Client: The target is a bacterial DUF2384 domain-containing protein. Its site is mostly helical, with exposed leucines among charged side chains.

Target sequence: MASFPQLLNRLYEGEVVDTADLARVSAAHPRSVLRWRVNNATPRRQTEERLLELRAVVDLTRDVMRDDAARSWMRAPNPDLGYEKPLDLVATGQYKRVIDLLLALSEGVTT

Starting minibinder: SEADDRERPAAFDRVRYFLRIFRNYGDRYKRSGGKDLYALRQAEIAYRDYLKARDHLYAVIEKNTAKALREMR

In silico complex, binder last:
């Protein structure tokens, strides 16, 4: 069952992203993210969509690499992404670019 | 649902499957010095199938996102 509290719980699994990362993707203050966790407040629909896309990316990243590597990878500027951070591309709705790079990495295809 | 939860990993694995074939035949073609035209043909077929599988993966993610947005209302 899809609910916003379940989405948040899923995103925190494996510690790939943290509250500051979620705030960045949500274009929100970290205190807002904490309120969502504690008080069942829900964000705007676009924010929900970005967080659902982030979940898809995080899940696939964890399929490709260990959780500690995934944590570093999500926040590091990447030459194959024009020196953008994967997290920032997800924040701007460009999650498919991140998925494409994950696919190439997973099978050793050079970009 | 449980079926929905398995659909994205399966779609991802299918993309990886065709990428692996593409890479393997691409490498074979390169090792032949560009002479193994069968390997080139197989790589082209695999790349086409990769693109189709990738489009399906995107569609699964978009479908699951839309469903979740409706359910969060």
């Amino acid at each position: 069952m899809a609910s916003f509290p379940q989405l948040l719980n899923r995103l925190y699994e494996g510690e790939v992203v943290d509250t500051a990362d979620l705030a960045r993707v949500s274009a929100a203050h970290p205190r807002s993210v904490l309120r969502w966790r504690v008080n069942n407040a829900t964000p705007r629909r676009q924010t929900e969509e970005r967080l659902l896309e982030l979940r898809a990316v995080v899940d696939l990243t964890r399929d490709v690499m260990r959780d500690d590597a995934a944590r570093s990878w999500m926040r590091a500027p990447n030459p194959d992404l024009g020196y953008e951070k994967p997290l920032d591309l997800v924040a701007t709705g460009q999650y498919k670019r991140v998925i494409d790079l994950l696919l190439a990495l997973s099978e050793g295809v050079t970009t | 649902s449980e079926a929905d939860d398995r659909e994205r990993p399966a779609a991802f694995d299918r993309v990886r499957y065709f990428l692996r074939i593409f890479r393997n035949y691409g490498d074979r073609y390169k090792r032949s010095g560009g002479k193994d035209l069968y390997a080139l043909r197989q790589a082209e077929i695999a790349y086409r199938d990769y693109l189709k599988a990738r489009d399906h993966l995107y569609a699964v993610i978009e479908k699951n996102t839309a469903k979740a947005l409706r359910e969060m209302r």

Consultant: The structures and changes in binding discussed here are all computed, with nothing measured. Each round makes substitutions in the template, the best binder so far.

Client: What about R54V in helix 2, with R73D at the tail?

Consultant: The pair scores about level with the template, which stays. Val54 gives up a salt bridge to target Asp100, while Asp73 removes a like charge near target Arg45. These effects may offset each other.

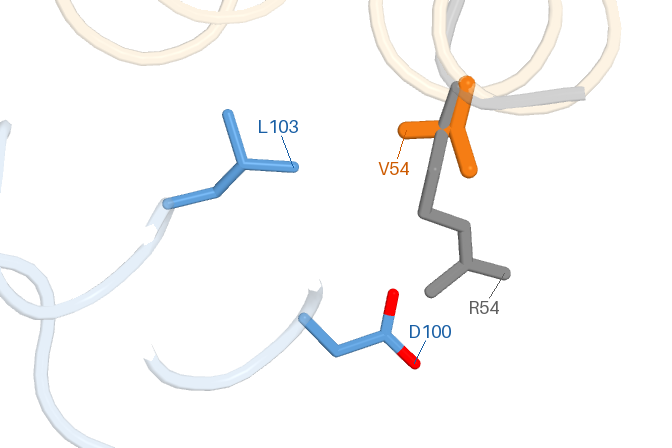
R54V beside target Asp100 and Leu103, with the old side chain gray, the new one orange and target residues blue. Dashes in these pictures mark polar contacts in a single prediction; the text goes by what most predictions agree on, which may be fewer bonds.

Client: L19V and I61V, one in each helix?

Consultant: Predicted binding is essentially unchanged, and neither is kept. The shorter valines still reach target Glu107 and Tyr95, but position 19 lets go of target Leu103 and Val109, and position 61 of target Ala56.

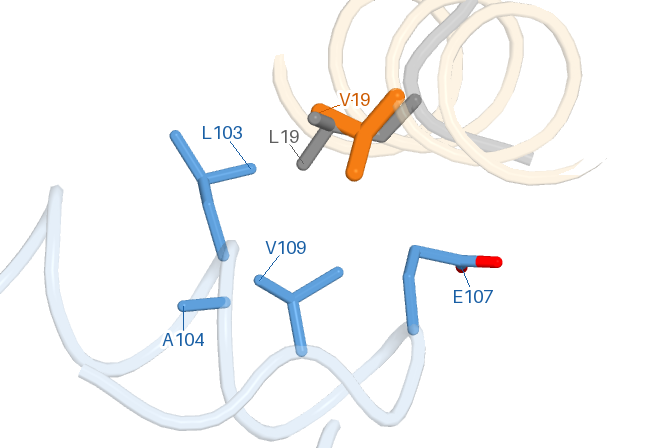
L19V near target Leu103, Glu107 and Val109.

Client: F12K, V15I and R16F, all in helix 1?

Consultant: This variant is far inferior by the score. Lys12 trades packing on target Leu103 for a salt bridge to Asp63, Phe16 loses the bridge to target Glu107, and Ile15 keeps its contact. Losing both nonpolar cover and charge pairing probably hurts.

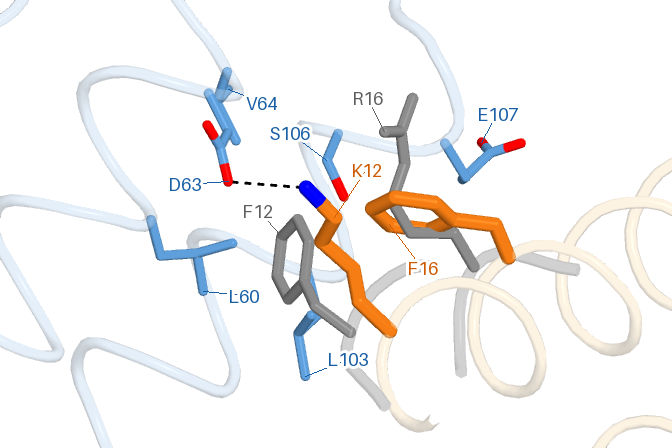
R16F and F12K with target Leu60, Asp63, Leu103 and Glu107.

Client: R20K in helix 1 and L69W in helix 2?

Consultant: They score far below the template. Arg20 normally pairs with target Glu107, and Leu69 lies against target Glu48, Glu49 and Leu52. The variant cannot be placed reliably, so the cause stays open.

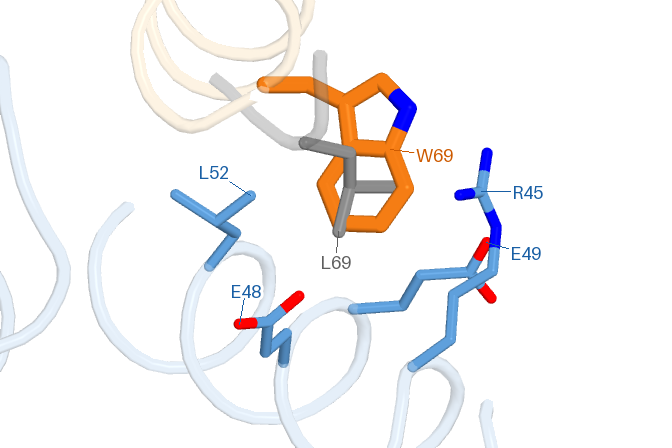
L69W near target Arg45, Glu48, Glu49 and Leu52.

Client: L19K, with M72I near the end of helix 2?

Consultant: The design is predicted to bind more weakly. Lys19 leaves target Leu103 and Val109 and bridges to Glu107, while binder Arg16 and Arg20 lose their bridges there. Ile72 misses target Ser3, Leu7 and Leu52, which the longer methionine reaches.

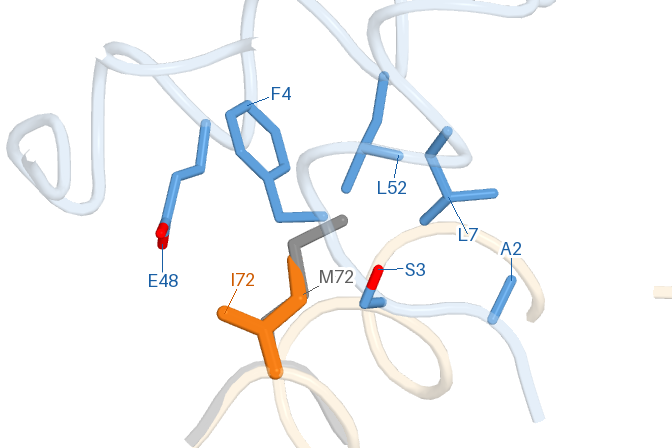
M72I among target Ser3, Phe4, Leu7, Glu48 and Leu52.

Client: E62V and L69Y in helix 2?

Consultant: By the score, they are far inferior. They replace a salt bridge partner of target Lys96 and a leucine resting on target Leu52, but there is no dependable model of the new contacts to explain the drop.

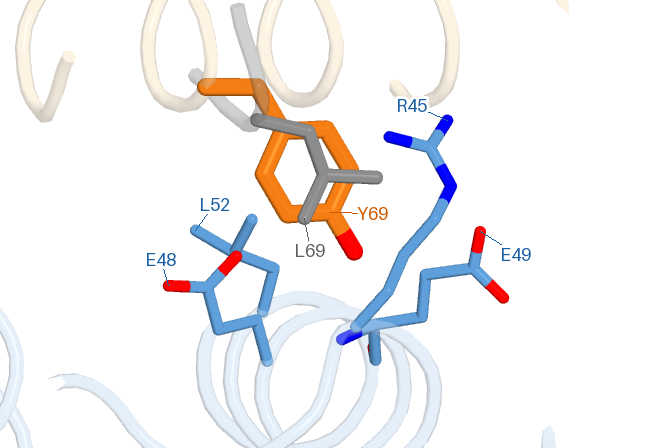
L69Y beside target Arg45, Glu48, Glu49 and Leu52.

Client: R54Y and L57Q, in the same helix?

Consultant: This pair is predicted to bind much more weakly. Tyrosine cannot keep the salt bridge to target Asp100, and glutamine makes position 57 polar where leucine grazes target Ile99 and Leu103. Either might matter, though the binder's placement is uncertain.

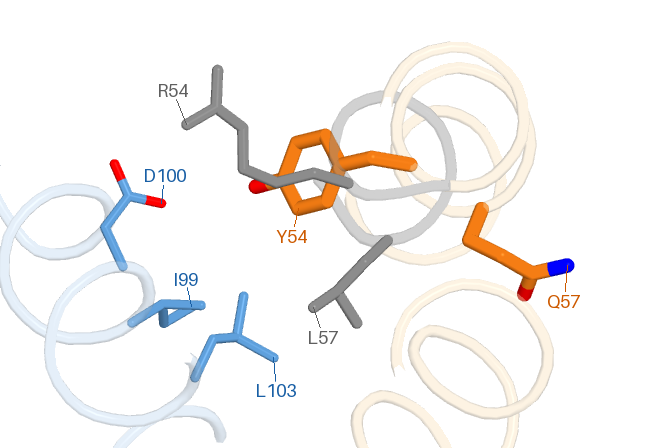
R54Y and L57Q, laid onto the template's pose, with target Ile99, Asp100 and Leu103.

Client: D5E, R16E and R20P in helix 1?

Consultant: The result scores far below the template. Glu5 gains a salt bridge to target Arg55, but both arginine bridges to target Glu107 vanish. Proline may also distort the helix.

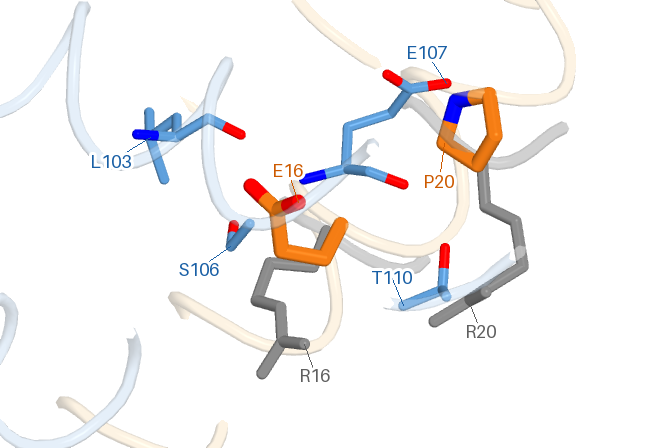
R16E and R20P near target Ser106 and Glu107.

Client: R23N in helix 1 and Y58W in helix 2?

Consultant: This design is superior by the score and becomes the template. Trp58 exchanges tyrosine's hydrogen bond to target Asp100 for broader packing across Lys96, Ile99 and Asp100. Asn23 retains the hydrogen bond to target Glu107's backbone. The larger ring plausibly helps, but this round does not isolate it.

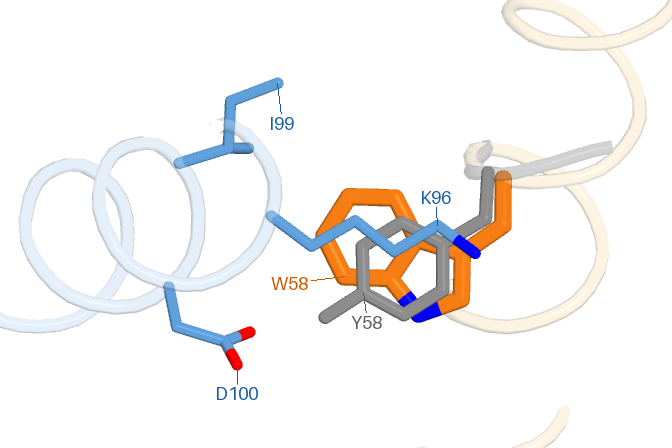
Y58W against target Lys96, Ile99 and Asp100.

Client: D5L, L57F and M72K?

Consultant: Much weaker binding is predicted. The substitutions remove Asp5's salt bridge to target Arg55, enlarge position 57, and put a charge where methionine meets target Phe4, Leu7 and Leu52. Without a trustworthy pose, their shares are unclear.

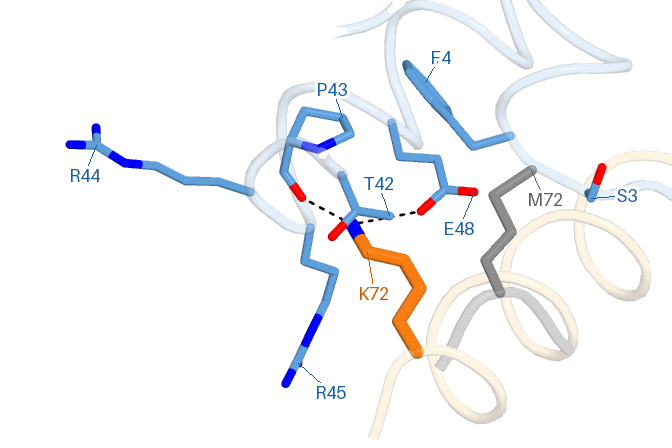
M72K with target Ser3, Phe4, Arg45 and Glu48.

Client: N23K and R73Q?

Consultant: Together they score above the template, and both carry forward. Lys23 swaps the backbone hydrogen bond for packing on the target's loop at Gly108 and Val109. Neutral Gln73 rests against target Arg45, presumably easing repulsion.

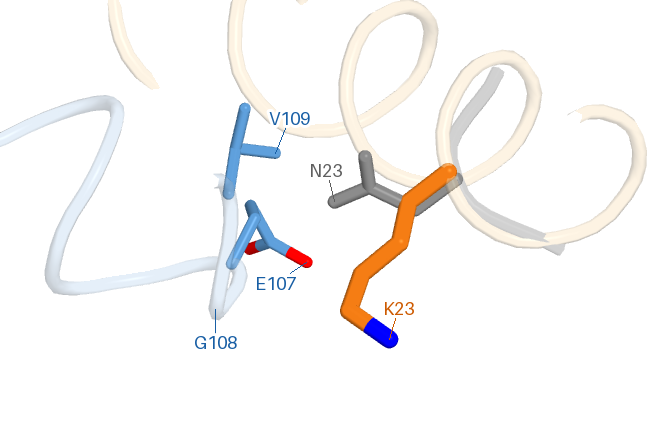
N23K beside target Glu107, Gly108 and Val109.

Client: R16E with R54V?

Consultant: That combination is far inferior by the score. The arginines that pair with target Glu107 and Asp100 are gone, and no reliable pose emerges. Since R54V is tolerated in the first round, charge reversal at 16 is the likelier cause.

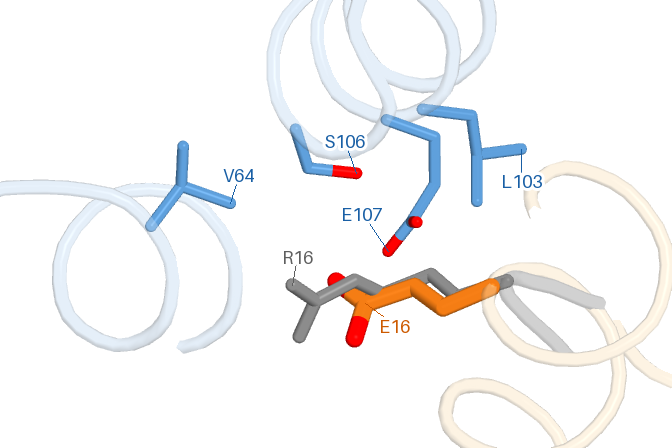
R16E, overlaid on the template's pose, near target Ser106 and Glu107.

Client: P9K and V15A in helix 1, plus E62A?

Consultant: The trio is predicted to bind more tightly, making it the new template. Lys9 settles against target Asp63, which proline only brushes. Ala15 largely withdraws from target Leu103, which binder Tyr50 now contacts, and Ala62 drops the bridge to target Lys96. Removing proline may steady the helix.

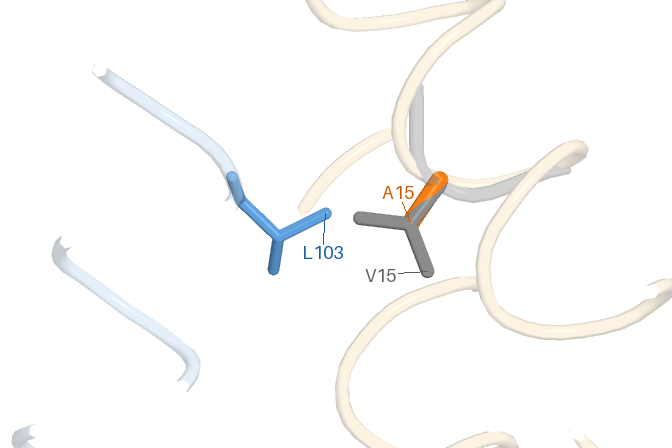
V15A next to target Leu103.

Client: K9L and R54K?

Consultant: The score hardly moves, so the template stands. Leu9 still touches target Asp63, and Lys54 preserves the bridge to target Asp100, suggesting either positive side chain serves at 54.

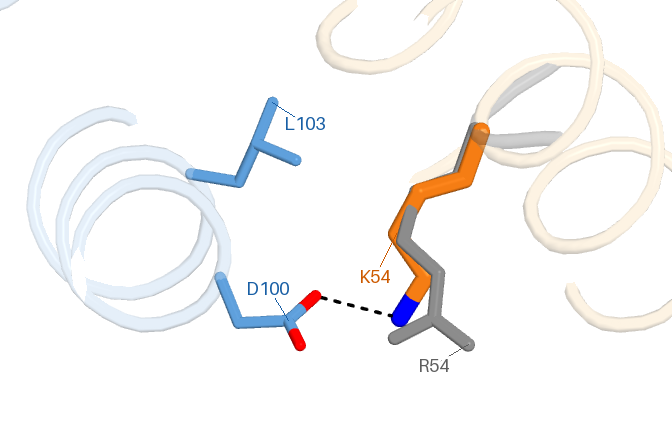
R54K with target Asp100 and Leu103.

Client: R16L, with Y50F in helix 2?

Consultant: This variant scores below the template. Phe50 covers target Leu103 as tyrosine does. Leu16 keeps its packing but loses the hydrogen bond to target Ser106 and the bridge to Glu107, which probably explains the decline.

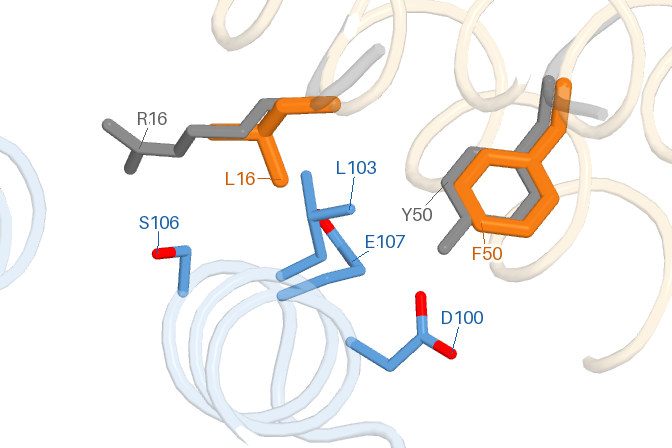
R16L and Y50F near target Leu103, Ser106 and Glu107.

Client: W58Y and T65I in helix 2?

Consultant: They roughly tie with the template and are not adopted. Tyr58 regains the hydrogen bond to target Asp100 but loses Ile99. Ile65 keeps target Leu52 and adds Glu53, perhaps compensating.

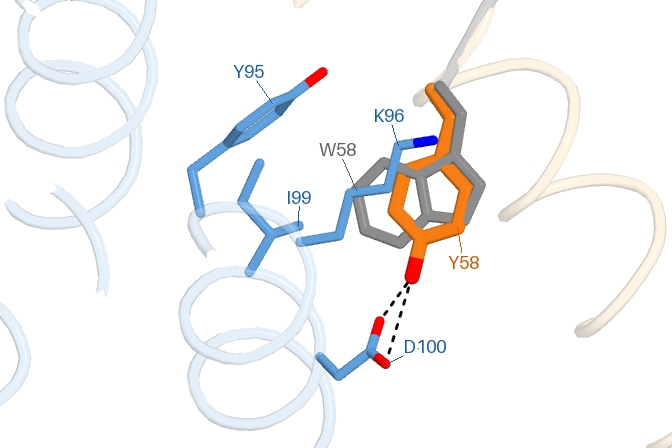
W58Y beside target Lys96, Ile99 and Asp100.

Client: R8L in helix 1, with L69Y?

Consultant: Predicted binding is about the same, and the template stays. Leu8 loses the bridge to target Asp59, while Tyr69 keeps target Arg45 and Glu48 but leaves Glu49 and Leu52. New bridges from binder Lys9 and Arg16 to target Asp63 may make up the difference.

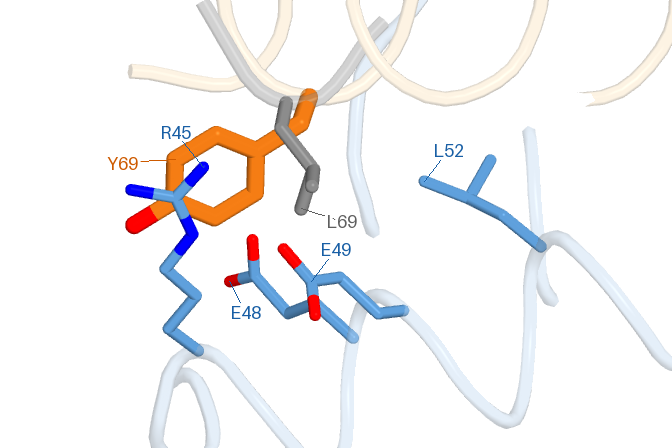
L69Y among target Arg45, Glu48, Glu49 and Leu52.

Client: Which design is best overall?

Consultant: The one carrying P9K, V15A, R23K, Y58W, E62A and R73Q, which scores far above the start and has a confidently modelled interface.

Its sequence: SEADDRERKAAFDRARYFLRIFKNYGDRYKRSGGKDLYALRQAEIAYRDYLKARDHLWAVIAKNTAKALREMQ

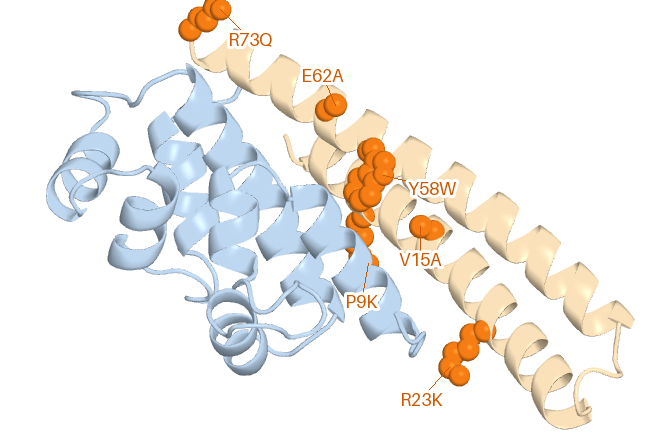
The final complex, with the target pale blue, the binder pale orange and side chains that differ from the start as orange spheres.

Client: What does this target want from a binder?

Consultant: The predictions favor nonpolar packing bordered by positive charges, though grouped substitutions leave individual roles inferred. On helix 1, that means Phe12 and Leu19 around target Leu103, Arg16 and Arg20 paired with target Glu107, and Lys23 along the target's loop. On helix 2, it means an aromatic ring at 58 near target Lys96, and Leu69 and flexible Met72 over target Leu52. Arginine or lysine at 54 suits target Asp100, and a neutral tail suits target Arg45.

They disfavor designs that lose the positive charge at 16, put lysine at 12, 19 or 72, or carry proline within helix 1. Replacing Leu57 or enlarging Leu69 calls for caution, although tyrosine at 69 is tolerated in one setting.